# Mutating a nanobody against a bacterial DUF3173 protein

The target is a bacterial DUF3173 domain-containing protein. The modelled site is a helical face with small and hydrophobic residues at its centre, bordered by charged residues and an adjacent loop.

Target sequence: MVITKNELMKLGYGKYQSERIIRQAKAIMVSKSYTYYENRRLGLVPVESVEEVLDMKIEVEEDFQNHG

Starting nanobody (VHH): EVQLLESGGGEVQPGGSLRLSCAASGFTIDDYLLSWYRQAPGKQREWVSTILDSGRTLYAESVKGRFTISRDNAKNTLYLQMSSLRAEDTAVYYCAAIDLSPYSDPLITYWGQGTLVTVKP

Structure prediction before any mutation:
Amino acid sequence: MVITKNELMKLGYGKYQSERIIRQAKAIMVSKSYTYYENRRLGLVPVESVEEVLDMKIEVEEDFQNHG
Amino acid sequence: EVQLLESGGGEVQPGGSLRLSCAASGFTIDDYLLSWYRQAPGKQREWVSTILDSGRTLYAESVKGRFTISRDNAKNTLYLQMSSLRAEDTAVYYCAAIDLSPYSDPLITYWGQGTLVTVKP
């Protein structure tokens, strides 16, 4: 499942804070050799990488379906 | 100039311990995501562990409970404490850093030169 800054903002994070979280999650993916995430313009990350940044479980609606 | 220099590698018996160090120069590690990787002979480089600027630590499943990543910002140094070493841990270990600043473009990994760890049979 993937997540964007928009979902973080719906959870109550500010715009700047949400962008930082996404950037940190991308850096985690790059650190694990997923070089696809080096792209600055990529706005999607696995929800698990965001959970690693925040050290908390992200509650996502079951019909969210990685919004395309 | 950004530089990362690993040290602390060597030969060790199974079940032994080693502490790897990675000294950074040309930047301060405070705002970097820092990682250890390893590359065994004939294999691709694999991720071992990551520490975030917040202190959050992450580990590959193969090393959980045996390896501990840490950093000392005052010494500008990243560490990997390795315990309960096994033959499959034999590899060249690399440290790496990713600049988390919003001005970095794209996310670039800076690499050290590597330090060899050999776990004898």

All structures and binding effects here are computed, and however plausible, none is measured. Numbering runs sequentially along each chain rather than by an antibody scheme. Mutations are always in the binder, and each variant is compared with the parent sequence, the best design so far.

## p.Pro102Leu

Pro102 in CDR3 only grazes target Arg23 and Arg40. The p.Pro102Leu variant's predicted affinity rises above that of the parent sequence.

Leucine rests against target Tyr16, Glu19, Arg20 and Arg23, probably because its longer side chain reaches their nonpolar portions. Binder Asp31 gains a salt bridge to target Arg20, while binder Asp99 and Leu100 add contacts with target Arg23. The mutation is carried forward.

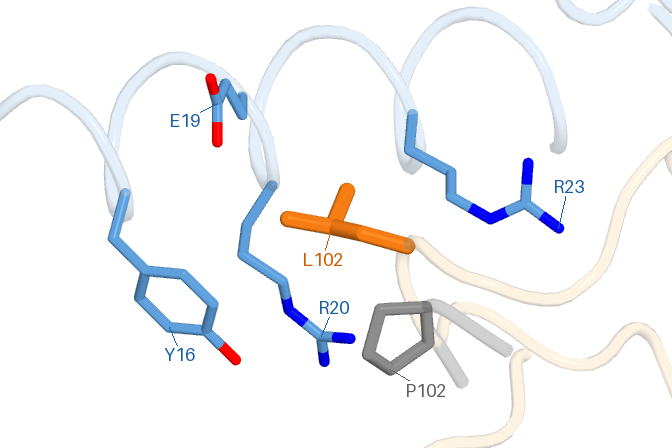
p.Pro102Leu, with the old side chain gray, the new one orange, and target Tyr16, Glu19, Arg20 and Arg23 blue. Dashes in these pictures mark polar contacts in a single prediction; some don't hold up in repeat predictions, and the text doesn't count them.

## p.Ser35Tyr and p.Asp105Glu

Ser35 in CDR1 brushes target Ser31, and Asp105 in CDR3 scarcely reaches target Arg23 and Arg40. In the model, this variant binds more strongly than the parent sequence.

Tyr35 replaces binder Tyr37 in packing against target Ser31, to which binder Thr50 now hydrogen-bonds. The Glu105 backbone bonds to target Arg23. The ring may fill spare room, but neither mutation can be credited separately. Both are kept.

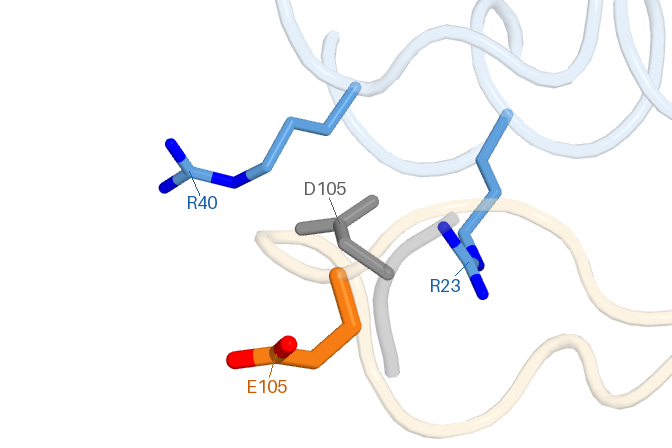
p.Asp105Glu beside target Arg23 and Arg40.

## p.Leu107Asn

Leu107 in CDR3 nestles among target Arg23, Lys26, Ala27 and Glu38, sharing a backbone-to-backbone hydrogen bond with the last. Predicted binding under p.Leu107Asn is severely impaired.

No reliable pose emerges. A polar amide is probably a poor substitute for leucine against this largely aliphatic surface. Leu107 stays.

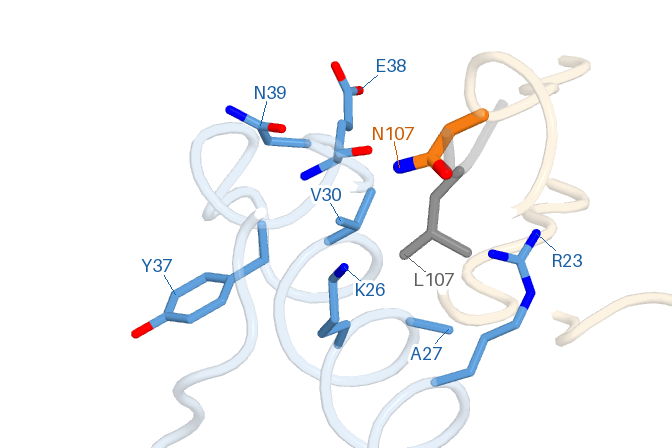
p.Leu107Asn overlaid on the parent pose, near target Arg23, Lys26, Ala27 and Glu38.

## p.Ser104Arg

Ser104 in CDR3 makes only glancing contact with target Arg40. With p.Ser104Arg, computed binding stays roughly put.

Arginine has the same marginal contact, suggesting that this side chain mostly faces solvent. The mutation is not kept.

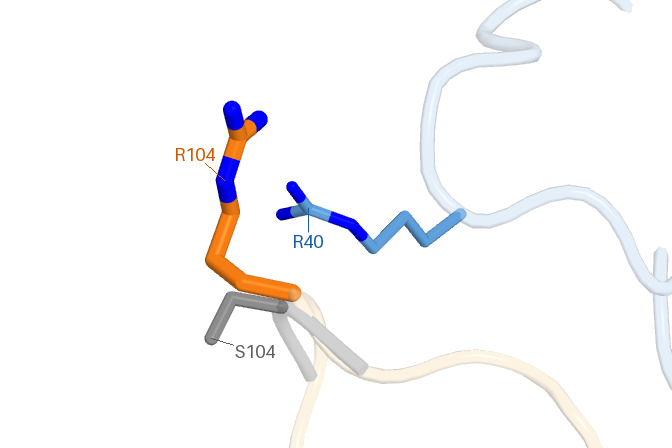
p.Ser104Arg beside target Arg40.

## p.Pro106Val

Pro106 in CDR3 leans on target Arg40. The p.Pro106Val variant is expected to show binding about on par with the parent sequence.

That packing gives way to a backbone hydrogen bond with target Arg23, against which binder Leu102 also settles. The gains and loss may cancel. The parent sequence stands.

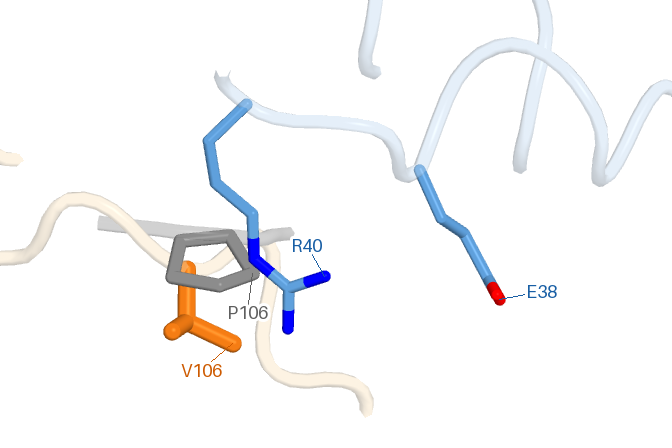
p.Pro106Val with target Glu38 and Arg40.

## p.Ile98Tyr

Ile98 in CDR3 covers target Ala27, Val30 and Ser31. If tested, p.Ile98Tyr is predicted to come out far behind the parent sequence.

The binder cannot be placed with confidence. Tyrosine is likely too bulky for this close approach to the helix, and it is dropped.

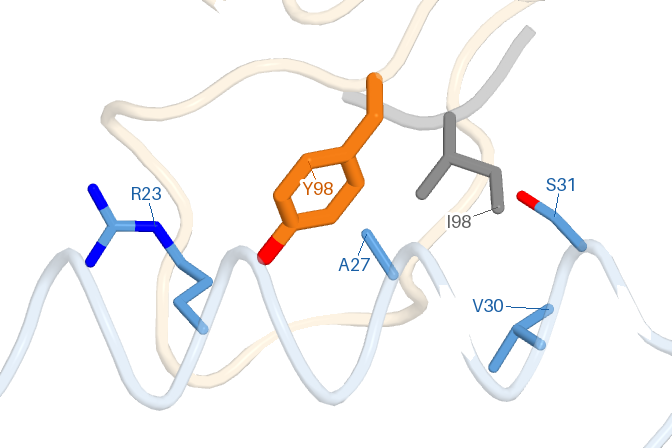
p.Ile98Tyr with target Arg23, Ala27, Val30 and Ser31.

## p.Asp53Tyr and p.Thr109Ile

Asp53 in CDR2 forms a salt bridge with target Arg20 and a hydrogen bond with target Gln24. Thr109 in CDR3 skims target Val30 and Glu38. The variant's predicted affinity sinks far below that of the parent sequence.

Tyr53 lies against target Gln24, and binder Ile109 and Leu107 meet target Val30. The added bulk may fit poorly, but the two mutations' effects cannot be separated. Neither is kept.

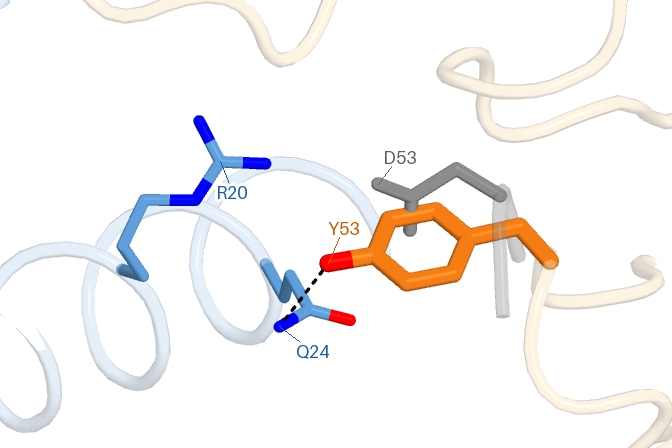
p.Asp53Tyr with target Arg20 and Gln24.

## p.Leu58Lys, p.Tyr103Asp and p.Glu105Asp

Leu58 in CDR2 contacts target Ile28 and Glu52. In CDR3, the Tyr103 side chain and Glu105 backbone engage target Arg23. This variant is modelled to bind less strongly than the parent sequence.

Lys58 hydrogen-bonds to the target Glu52 backbone and pairs with target Asp55, but leaves target Ile28. Asp105 forms a salt bridge with target Arg40, while Asp103 has no lasting contact. Exposed salt bridges may not repay the lost packing. The set is discarded.

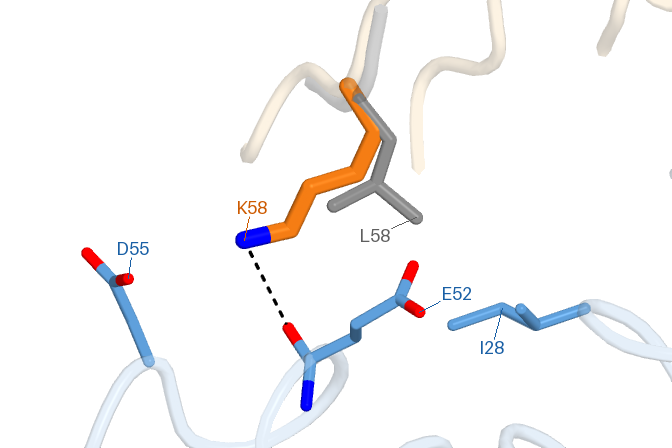
p.Leu58Lys with target Ile28, Glu52 and Asp55.

## p.Ser101Ile

Ser101 in CDR3 lightly touches target Arg23. Under p.Ser101Ile, modelled binding is impaired.

A backbone hydrogen bond to target Arg23 moves from binder Leu100 to Ile101. That exchange does not explain the decline, though a branched side chain might strain the loop. Serine is retained.

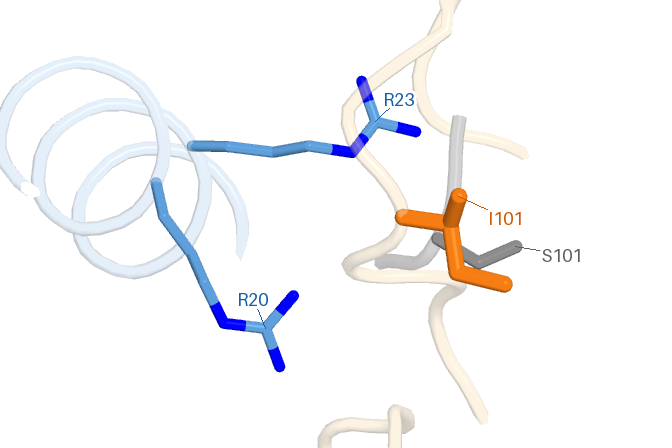
p.Ser101Ile with target Arg20 and Arg23.

## p.Asp53Thr and p.Pro106Tyr

Asp53 engages target Arg20 and Gln24, and Pro106 rests on target Arg40. With these mutations, predicted binding goes down.

Thr53 hardly reaches target Gln24. The backbones of binder Tyr106 and Ser104 bond to target Arg23 as binder Leu100 loses that bond. The contacts do not single out a cause, and the pair is dropped.

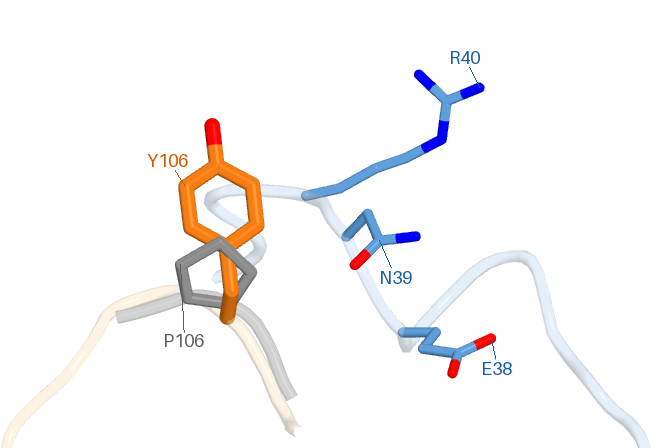
p.Pro106Tyr with target Glu38, Asn39 and Arg40.

## p.Ser104Gln, p.Pro106Tyr and p.Leu107His

Ser104 grazes target Arg40, Pro106 lies against it, and Leu107 spans the target helix and Glu38. The variant is expected to show much weaker binding than the parent sequence.

The model finds no dependable arrangement. Polar histidine at 107 is a plausible cause, given p.Leu107Asn, but it is not isolated here. None is kept.

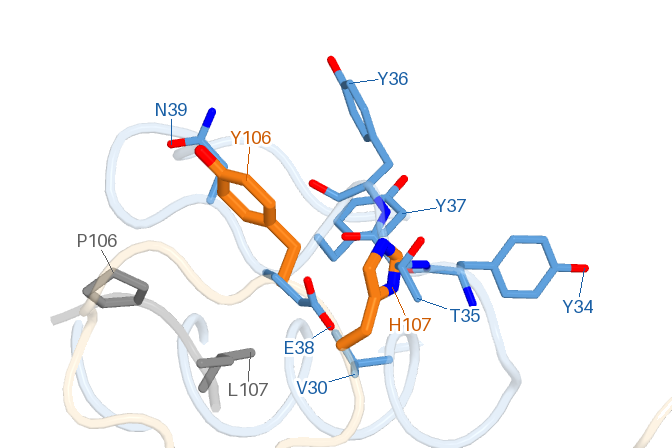
p.Leu107His and p.Pro106Tyr overlaid on the parent pose, near target Val30, Tyr37, Glu38 and Asn39.

## p.Tyr103Phe and p.Ser104Gly

Tyr103 packs against target Arg23, and Ser104 sits at the fringe of target Arg40. If tested, this pair is predicted to finish far behind the parent sequence.

Phe103 shifts to target Lys5 and Glu19, and the Gly104 backbone bonds to target Arg41. Glycine's flexibility or the missing tyrosine hydroxyl may rearrange CDR3 at a cost that outweighs contacts gained by the other loops. Both are discarded.

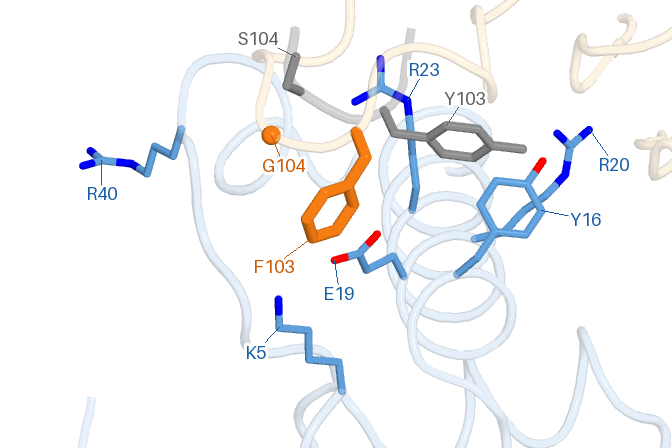
p.Tyr103Phe and p.Ser104Gly with target Lys5, Glu19, Arg23 and Arg40.

## p.Asp53Pro, p.Pro106Asp and p.Leu107Ile

Asp53 bonds to target Arg20 and Gln24, Pro106 meets target Arg40, and Leu107 sits between the target helix and Glu38. The variant's computed affinity rises above that of the parent sequence.

Ile107 preserves leucine's contacts and adds target Val30. Asp106 packs against target Arg40 and hydrogen-bonds to its backbone. Pro53 only brushes target Gln24, but binder Asp31 regains its salt bridge with target Arg20.

Fuller hydrophobic packing and an acid beside arginine may both help, though neither is isolated. The gain comes despite losing Asp53's bonds and the binder Leu100 bond to target Arg23, so these appear dispensable. All three mutations are carried forward.

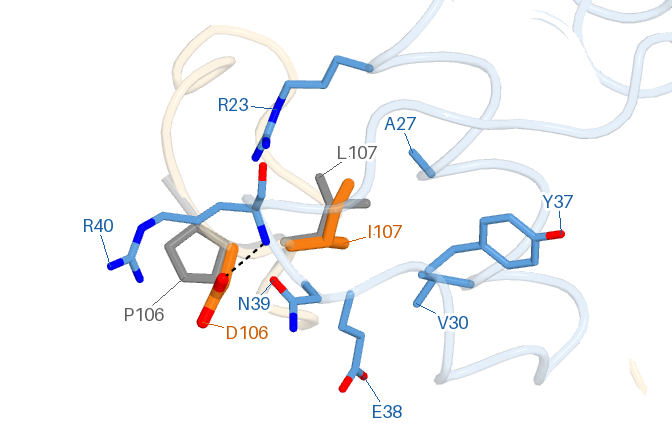
p.Leu107Ile and p.Pro106Asp with target Arg23, Ala27, Val30, Glu38 and Arg40.

## p.Thr50Ser and p.Leu100Asp

Thr50 in CDR2 hydrogen-bonds to target Ser31. Leu100 in CDR3 covers target Gln24 and bonds through its backbone to target Arg20. In the model, this variant binds far less strongly than the parent sequence.

Ser50 keeps its bond, but Asp100 only skims the helix. The binder Asp31 salt bridge disappears, as does the binder Ile107 backbone bond to target Glu38. The cost of burying a charge at 100 is the likelier cause, though untested alone. Neither is kept.

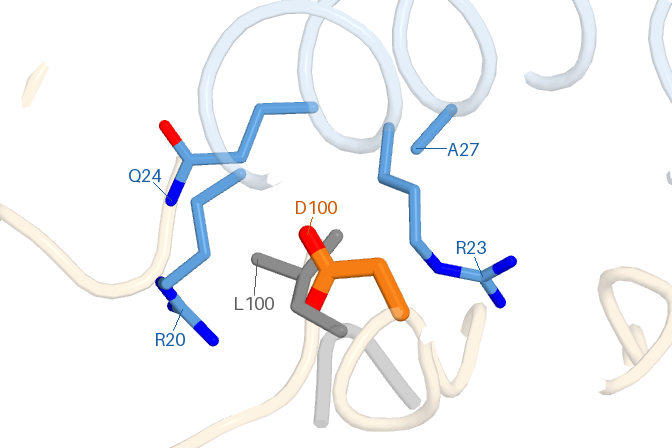
p.Leu100Asp with target Arg20, Arg23, Gln24 and Ala27.

## p.Asp31Glu and p.Leu33Thr

In CDR1, Asp31 pairs with target Arg20, and Leu33 covers target Ala27 and Ile28. Predicted binding under these mutations is greatly impaired.

No trustworthy pose results. Smaller, polar threonine may cover the hydrophobic centre poorly, or longer glutamate may misplace the charge. The parent sequence stands.

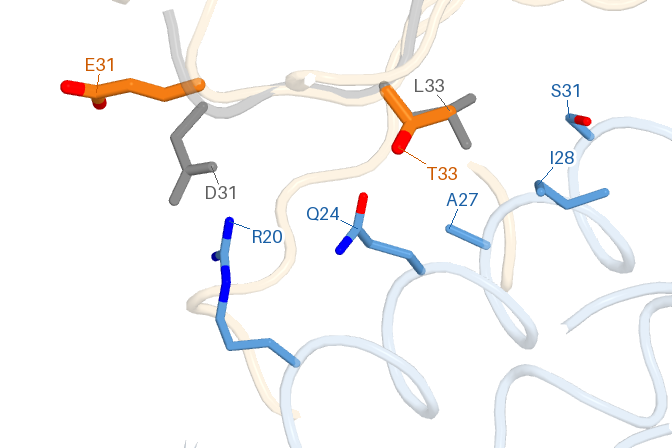
p.Leu33Thr and p.Asp31Glu overlaid on the parent pose, near target Arg20, Ala27 and Ile28.

## p.Leu33Ile, p.Tyr103Met and p.Asp106Pro

Leu33 contacts target Ala27 and Ile28, Tyr103 lies on target Glu19 and Arg23, and Asp106 holds target Arg40. With this set, computed binding goes down sharply.

The binder's placement is uncertain, so contacts offer no explanation. Altered branching at 33, the lost ring and the lost acid could each contribute. The set is dropped.

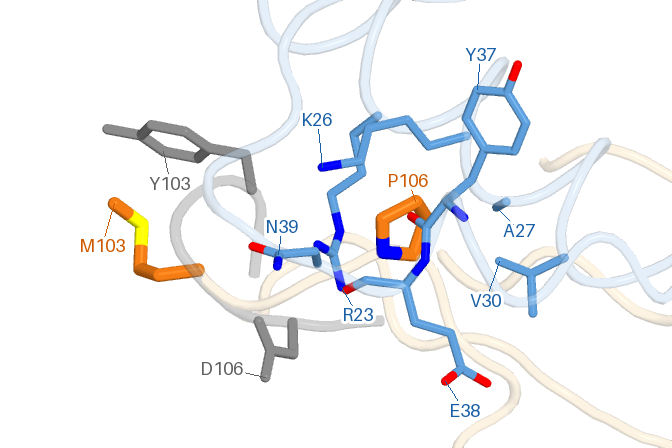
p.Asp106Pro and p.Tyr103Met overlaid on the parent pose, near target Arg23, Lys26, Tyr37 and Glu38.

## The resulting design

The best design carries p.Ser35Tyr, p.Asp53Pro, p.Pro102Leu, p.Asp105Glu, p.Pro106Asp and p.Leu107Ile. Its interface is confidently modelled, and its predicted binding is far better than the starting nanobody's.

Final sequence: EVQLLESGGGEVQPGGSLRLSCAASGFTIDDYLLYWYRQAPGKQREWVSTILPSGRTLYAESVKGRFTISRDNAKNTLYLQMSSLRAEDTAVYYCAAIDLSLYSEDIITYWGQGTLVTVKP

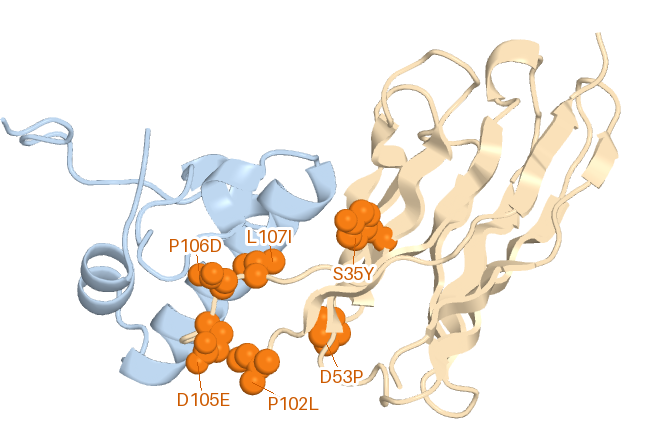
The final complex, with the target pale blue, the binder pale orange, and side chains that differ from the start as orange spheres.

## What this target wants from a binder

The predictions favor aliphatic side chains at binder positions 33, 52, 58, 98 and 107, covering target Ala27, Ile28 and Val30. Beside them, binder Tyr35, Trp47 and Thr50 surround target Ser31. Toward target Arg20 and Arg23, they favor leucines at 100 and 102, tyrosine at 103, and a CDR3 backbone placed to accept hydrogen bonds. Of the gains, only Leu102's is isolated.

At the rim, the favored design sets binder Asp31, Arg56 and Asp106 against oppositely charged target Arg20, Asp55 and Arg40, respectively.

Single mutations argue against a polar residue at 107, an aromatic ring at 98 and isoleucine at 101. Combined mutations caution, less firmly, against replacing Leu33 or Tyr103, placing glycine at 104, and trading hydrophobic packing for charge at 58 or 100.